# Fitting a minibinder to the head-to-tail stopper

A tryptophan on a helix near the N terminus was the most distinctive residue of this site on the head-to-tail stopper from *Acrocarpospora macrocephala*. The site also included strands bearing aromatic and charged side chains, and a loop rich in leucine and proline. All complexes described here were modelled, and all binding outcomes were predicted rather than measured.

Target sequence: MAGLPEIWLVHEVQVEPFAGAGAYGDTFGPAVTRAGFMEEKRRKIRDKNGAEVVSNSTFYTQLDHVADFPVGSRVAYAGRVSKVLTADRHDGAGLPLPSHLEVYLQ

Starting minibinder, 69 residues: LHYNPNLDFKFNLALYYSFETAKSEAQFRSWLRIIRDAEIERNADDPDIDRLVDEMVAEALREWLKAHQ

A model of the two together, with the target as the first chain:
Amino acid sequence: MAGLPEIWLVHEVQVEPFAGAGAYGDTFGPAVTRAGFMEEKRRKIRDKNGAEVVSNSTFYTQLDHVADFPVGSRVAYAGRVSKVLTADRHDGAGLPLPSHLEVYLQ
Amino acid sequence: LHYNPNLDFKFNLALYYSFETAKSEAQFRSWLRIIRDAEIERNADDPDIDRLVDEMVAEALREWLKAHQ
């Protein structure tokens, strides 16, 4: 039940978890720093409603961090801020893959 | 077995864990086929994808067999 190999998690992001829409726009929880791997590759994905959207990058991180990346969270990396489109939990079903989180970013 | 930046992170991860956990040549070959097909499908618009994946799978198999002779 090992997570991602730590030596592969060579990037850090700051994430402000989405906390809901308020009277003056979206609200966010405090920023936390999380290690992972930032894959800068555009992909067509399906959002939670089944609509096709394009992500510009994917952040791979430990499954334990899933609560930090609800849809709409702000992820800061390399001087840019991206919105979380979806965060997919992967538990290694059917293959010897470690559990991990795939965070798709706009 | 090395990380190949020309292939997806998820491919490299699956290859690494298959290499470390396979208990027989037959099992490793079966997993390599699944991993190969998934990566090729995810990157069907890349004209180099078959070559890149096939080279990496062949290298991984050779190294696995050497380590388990």

That tryptophan was target W8, and binder Y3, F9, N12, L13 and Y16 all rested against it. Each variant was built on the current lead, the best design up to that point. Substitutions always refer to the binder.

## Around the tryptophan

The first variant was L13I+R42L+N43K. Binder L13, on the first helix, lay among target L4, P5, W8, L97 and P98. Binder R42 leaned on target R43, and binder N43 hydrogen-bonded to target K41. Next to the starting design, this variant was predicted to bind worse. The β-branched isoleucine missed target L97, the new leucine found no stable partner, and the lysine put a positive charge beside target K41. Poorer packing and repulsion may both have contributed.

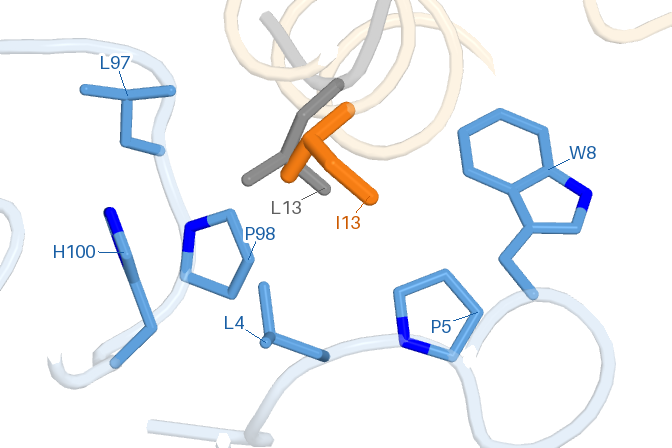
L13I among target L4, P5, W8, L97 and P98, with the old side chain gray, the new one orange and target residues blue. Dashes in these pictures mark polar contacts in a single prediction; the text goes by what most predictions agree on, which may be fewer bonds.

F9I+I34V changed a first-helix phenylalanine that lay against target W8, F37 and Y60, with a backbone hydrogen bond to E39, and a second-helix isoleucine on target L95. The binder with this pair was predicted to underperform the current lead by a wide margin. It could not be placed reliably on the target, so its contacts were unknown. Losing a ring from an aromatic cluster was a plausible cause, though not an isolated one.

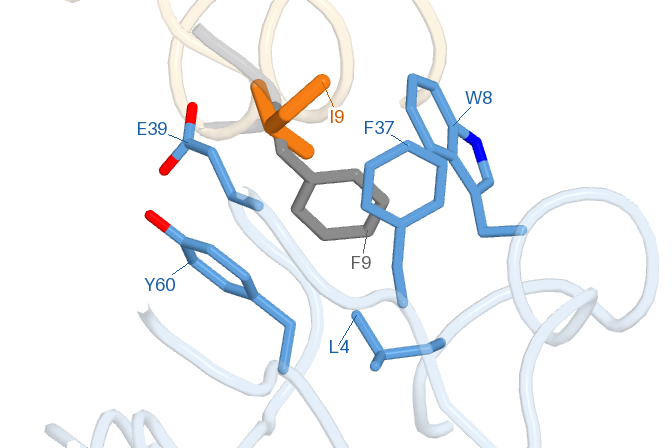
F9I beside target W8, F37, E39 and Y60.

## The second helix and the N-terminal loop

I34A+D37R altered the second helix, where binder I34 touched target L95 and binder D37 had no lasting contact. Against the target, the pair made for a better predicted binder, and it became the current lead. The alanine only grazed L95 and the arginine found no steady partner, so their contacts did not explain the gain.

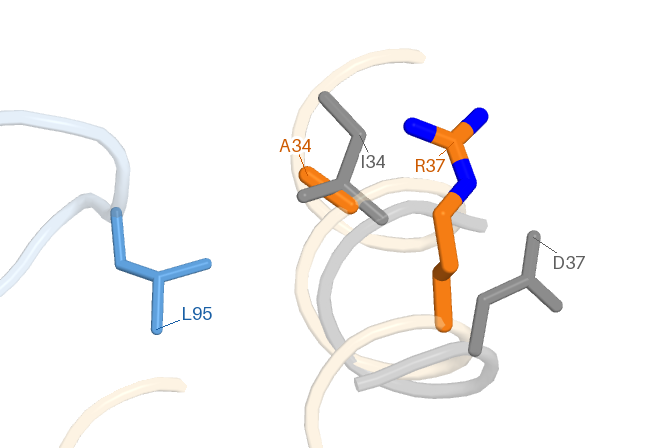
I34A and D37R shown with target L95.

In D8G+A38R+R42A, the old loop aspartate had formed salt bridges with target K41 and R43, close to E39. Binder A38 had rested on target L95, and binder R42 had hydrogen-bonded to target Y60 near R43. Relative to the current lead, predicted affinity was lowered. The new arginine still reached L95, but the glycine and alanine made only faint contact. The lost salt bridges and hydrogen bond were the likely costs.

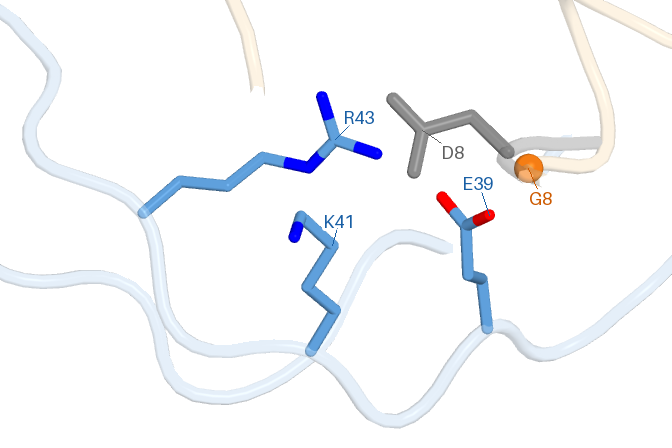
D8G beside target E39, K41 and R43.

Y3L+A34V+I35D replaced a loop tyrosine lying on target W8 and F37, the alanine near target L95, and an isoleucine on target P96. Next to the current lead, the variant was predicted to bind far worse. The leucine kept the tyrosine's partners, but the valine had none and the aspartate scarcely reached P96. A carboxylate probably suited this nonpolar loop poorly, although the other substitutions may have shared the blame.

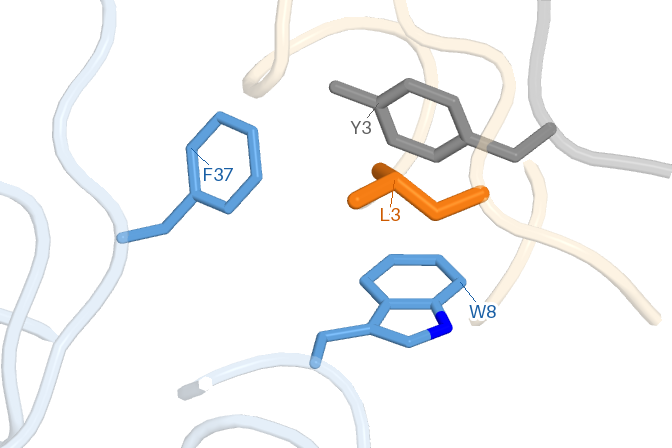
Y3L against target W8 and F37.

## Along the first helix

Y16H+T21Q+K23E changed a tyrosine resting on target P5 and W8, along with two residues that made no regular target contact. The binder with these substitutions was predicted to outbind the current lead, and took its place. The smaller histidine kept W8 but not P5. Elsewhere, binder K10 gained target Y60, and binder L13 lost P5. These shifts gave no clear reason for the improvement.

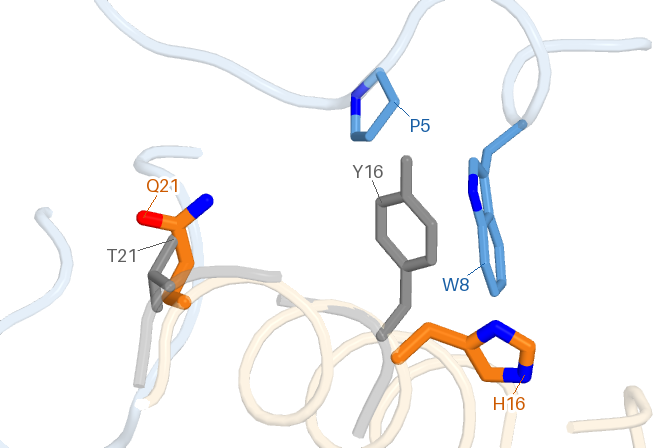
Y16H and T21Q shown with target P5 and W8.

F9Y+L13A added a hydroxyl to the ring among target W8, F37 and Y60, and shortened the leucine touching target L4, W8, L97 and P98. The pair made for a much worse predicted binder. Tyrosine preserved the phenylalanine's contacts, whereas alanine only brushed W8 and L97. This pointed to lost hydrophobic packing at position 13, without ruling out a cost from the hydroxyl.

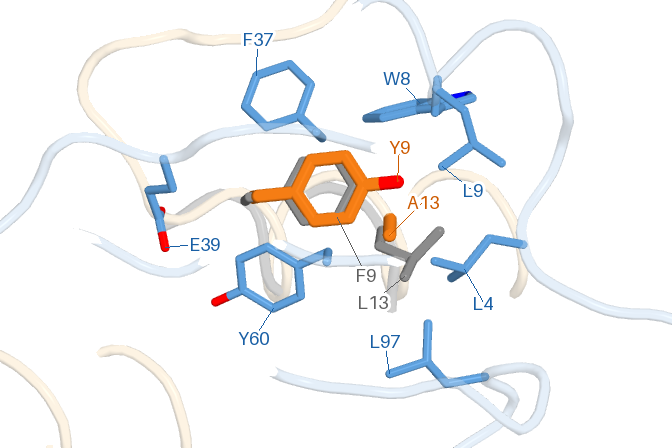
F9Y and L13A among target L4, W8, F37, Y60 and L97.

N12D+Y17F+I35M replaced an asparagine on target W8, a tyrosine across target P96, L97 and P98, and the isoleucine on P96. Relative to the current lead, computed affinity fell sharply. The aspartate stayed on W8, the phenylalanine traded L97 for target P5, and the methionine lost P96. A looser hold on the target loop was one likely cause, and a charge against the tryptophan may have been another.

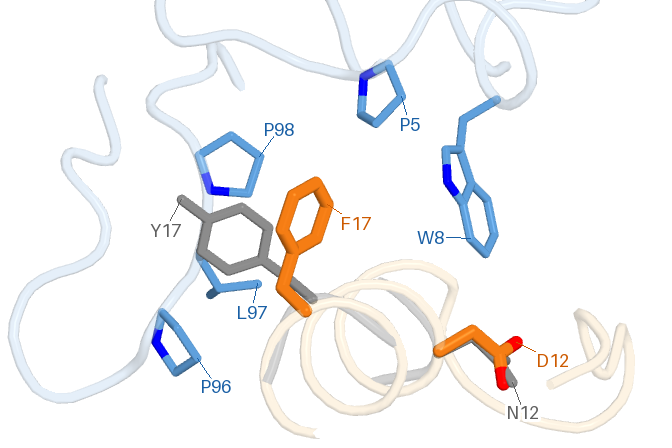
Y17F and N12D with target P5, W8, P96, L97 and P98.

L13Y+N43S changed the leucine between target L4, W8, L97 and P98, and the asparagine hydrogen-bonded to target K41. Next to the current lead, this variant was expected to bind far worse. The tyrosine kept the leucine's partners and added target P5, but serine lost the hydrogen bond, and binder K10 no longer packed against target E102. The bulkier ring may have disturbed how the helix sat.

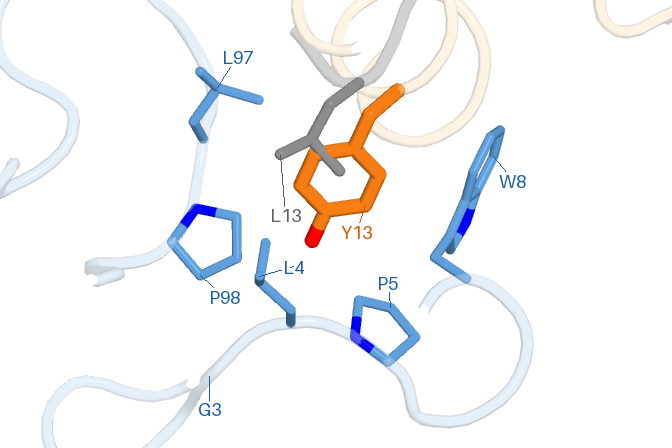
L13Y among target L4, P5, W8, L97 and P98.

L13F+A34L replaced the same leucine, together with the alanine that grazed target L95. The resulting binder was predicted to underperform the current lead. Phenylalanine also added target P5, while the new leucine only skimmed target G94 and L95. Binder N12 lost target W8, and binder K10 lost its packing on target Y60 and E102. Every variant at position 13 lost that E102 packing, suggesting that leucine's shape helped to seat its neighbours.

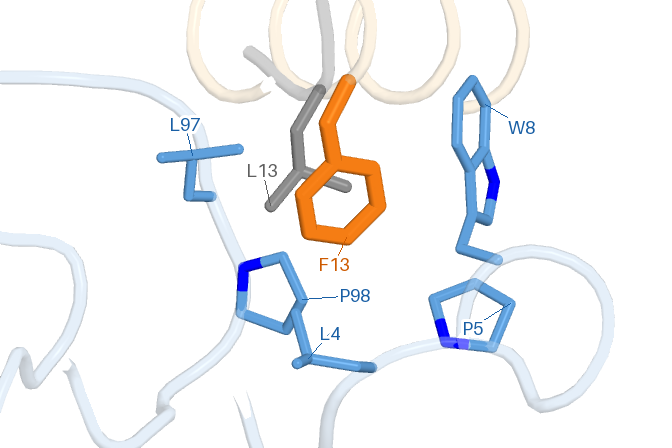
L13F among target L4, P5, W8, L97 and P98.

N12H+V57Q changed the asparagine on target W8 and a third-helix valine with no stable target contact. Against the target, this made for a better predicted binder, which was carried forward as the current lead. Histidine stayed on W8. Binder Y3, F9 and L13 gained packing on target F37, E39 and H100 respectively, while L13 left W8 and binder K10 left target Y60. An imidazole may have suited the indole better than an amide did, but its effect was not separated from that of V57Q.

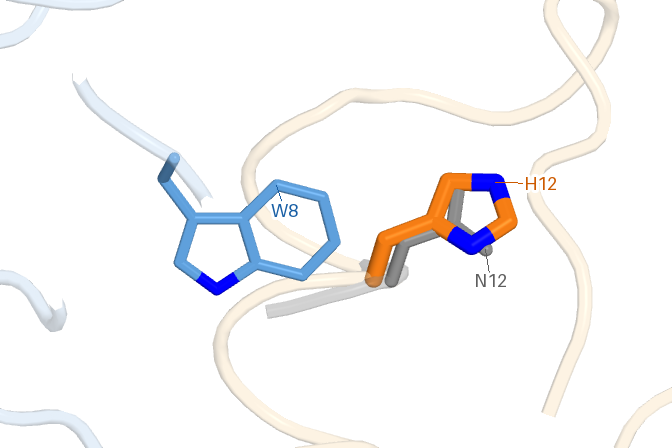
N12H against target W8.

## From the charged strands to the proline loop

D8W+F9L+Y17S replaced the aspartate paired with target K41 and R43, the phenylalanine in the aromatic cluster, and the tyrosine across target P96, L97 and P98. Relative to the current lead, predicted affinity was greatly lowered. The new tryptophan lay on the charged side chains without salt bridges, and leucine kept most of the phenylalanine's contacts. Serine reached only P96, hydrogen-bonding to its backbone. Lost charge pairing and reduced loop coverage probably both mattered.

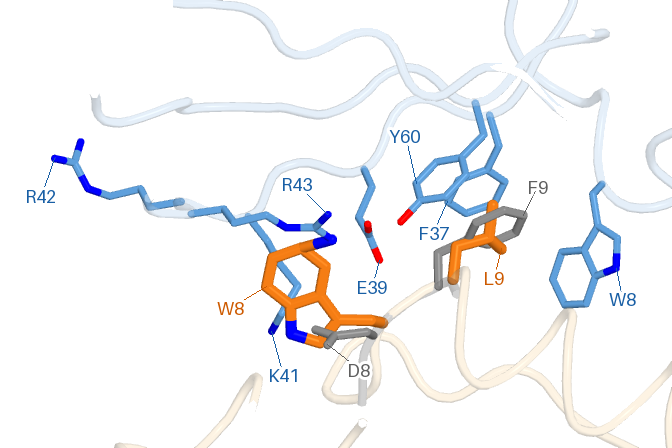
F9L and D8W with target W8, F37, E39, K41, R43 and Y60.

H12L+Y17M+R42L changed the histidine on target W8, the same tyrosine, and the arginine near target R43. Next to the current lead, the variant bound far worse in the predictions. Binder L12 kept W8, and binder L42 had no steady partner. Methionine exchanged target L97 for P5, while binder K10 also lost L97 and binder I35 lost target P96. Weaker packing on the loop was again a plausible explanation.

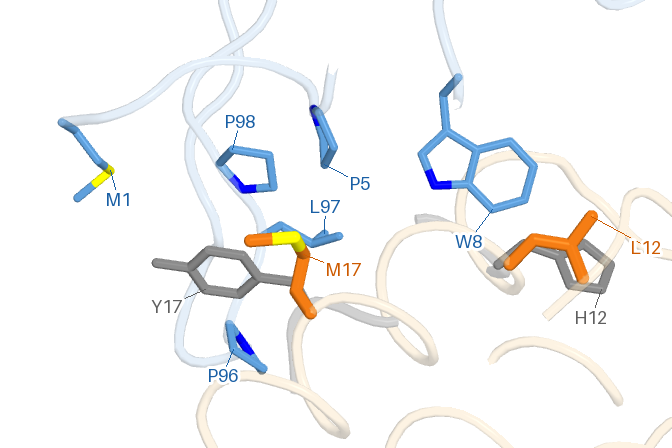
Y17M and H12L with target P5, W8, P96, L97 and P98.

Y17W+A34E replaced the tyrosine on the target loop and the alanine beside target L95. The binder with this pair roughly matched the current lead in predicted affinity and was not carried forward. Tryptophan retained target P96, L97 and P98 and added A2 and P5, while glutamate only brushed P96. Alone among the replacements at position 17, tryptophan kept L97, which may explain why it was tolerated.

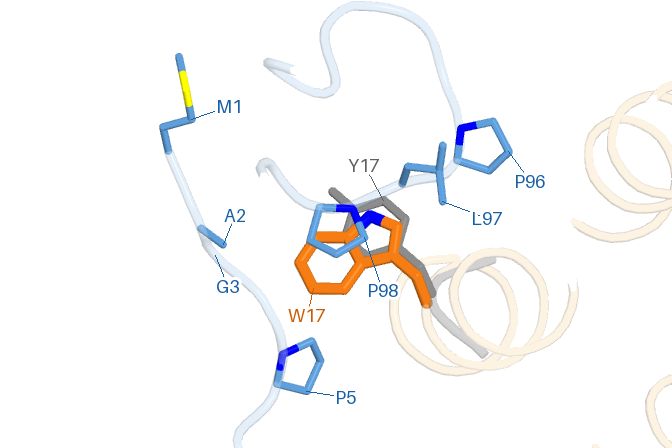
Y17W among target A2, P5, P96, L97 and P98.

## The rim of the interface

Y3Q+A34Q put glutamines in place of the tyrosine on target W8 and F37 and the alanine near target L95. Together they made for a far worse predicted binder. Binder Q3 kept W8 but lost F37, and binder Q34 hardly reached target G94 and L95. Leucine at position 3 had kept F37 in a variant that also fared badly, so the aromatic ring itself may have mattered. Both variants, however, also changed position 34.

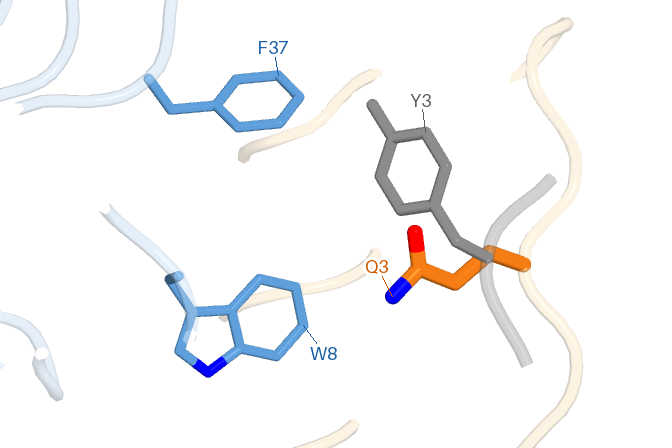
Y3Q beside target W8 and F37.

H16D+S18Y changed a histidine lying on target I7 and W8 and a serine in slight contact with target P96. Relative to the current lead, modelled affinity was lowered. The tyrosine packed against target P96 and L97 and hydrogen-bonded to the P96 backbone, but binder K10, L13 and A14 all lost L97, and the aspartate lost I7. The new ring may have gained its contacts at the expense of the rest of the helix.

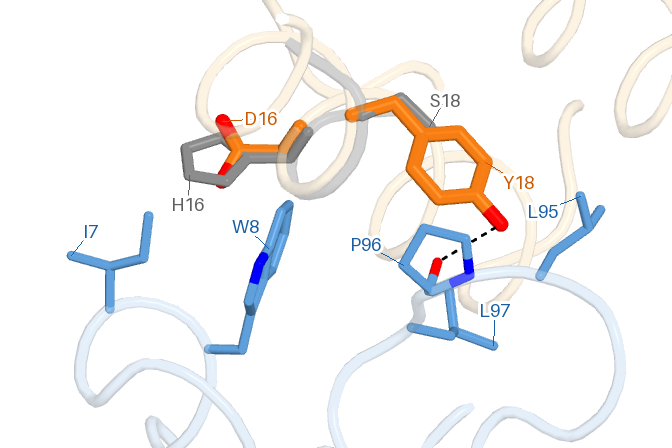
H16D and S18Y with target I7, W8, P96 and L97.

D8S+H16Y+W31Y replaced the aspartate bridging target K41 and R43, the histidine on target I7 and W8, and a second-helix tryptophan on target P96. Next to the current lead, the variant was predicted to bind much worse. Binder Y16 met target P5 and W8, and binder Y31 kept P96, but serine made no salt bridges. Their loss was common to every variant at position 8, making it a likely contributor.

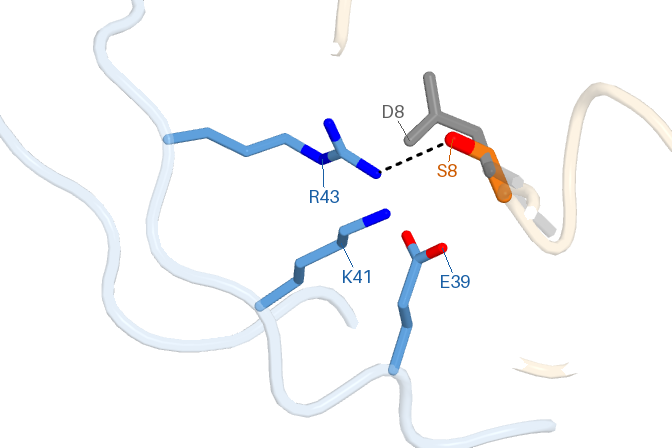
D8S beside target E39, K41 and R43.

## The whole interface

The best design was the lead established by N12H+V57Q. It carried N12H+Y16H+T21Q+K23E+I34A+D37R+V57Q and was predicted to bind far better than the start, with a confidently modelled interface.

Final sequence: LHYNPNLDFKFHLALHYSFEQAESEAQFRSWLRAIRRAEIERNADDPDIDRLVDEMQAEALREWLKAHQ

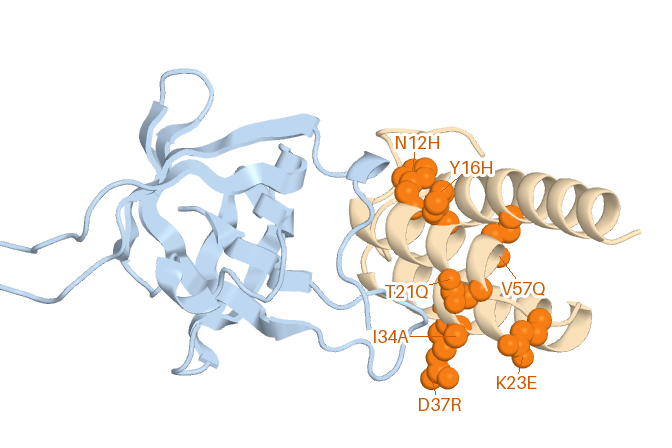
The final complex, with the target pale blue, the binder pale orange and side chains that differ from the start as orange spheres.

Since substitutions always came in groups, the preferences at single positions remained inferences. The predictions favored rings around target W8: tyrosine at binder position 3, phenylalanine at 9, and histidines at 12 and 16. Against the target loop from L95 to P98, they favored leucine at 13 and a large aromatic reaching L97 at 17, either tyrosine or tryptophan. Binder A14, W31, I35 and A38 completed this nonpolar surface, with a small alanine nearby at 34.

On the strands, the predictions favored complementary polar groups: binder D8 with target K41 and R43, binder N43 with target K41, and binder K10, which was never varied, with target H90 and E102. They disfavored variants that removed the D8 salt bridges, reshaped L13, gave up the rings at 3, 9 or 17, or placed aspartate against nonpolar target surface at binder positions 12, 16 or 35.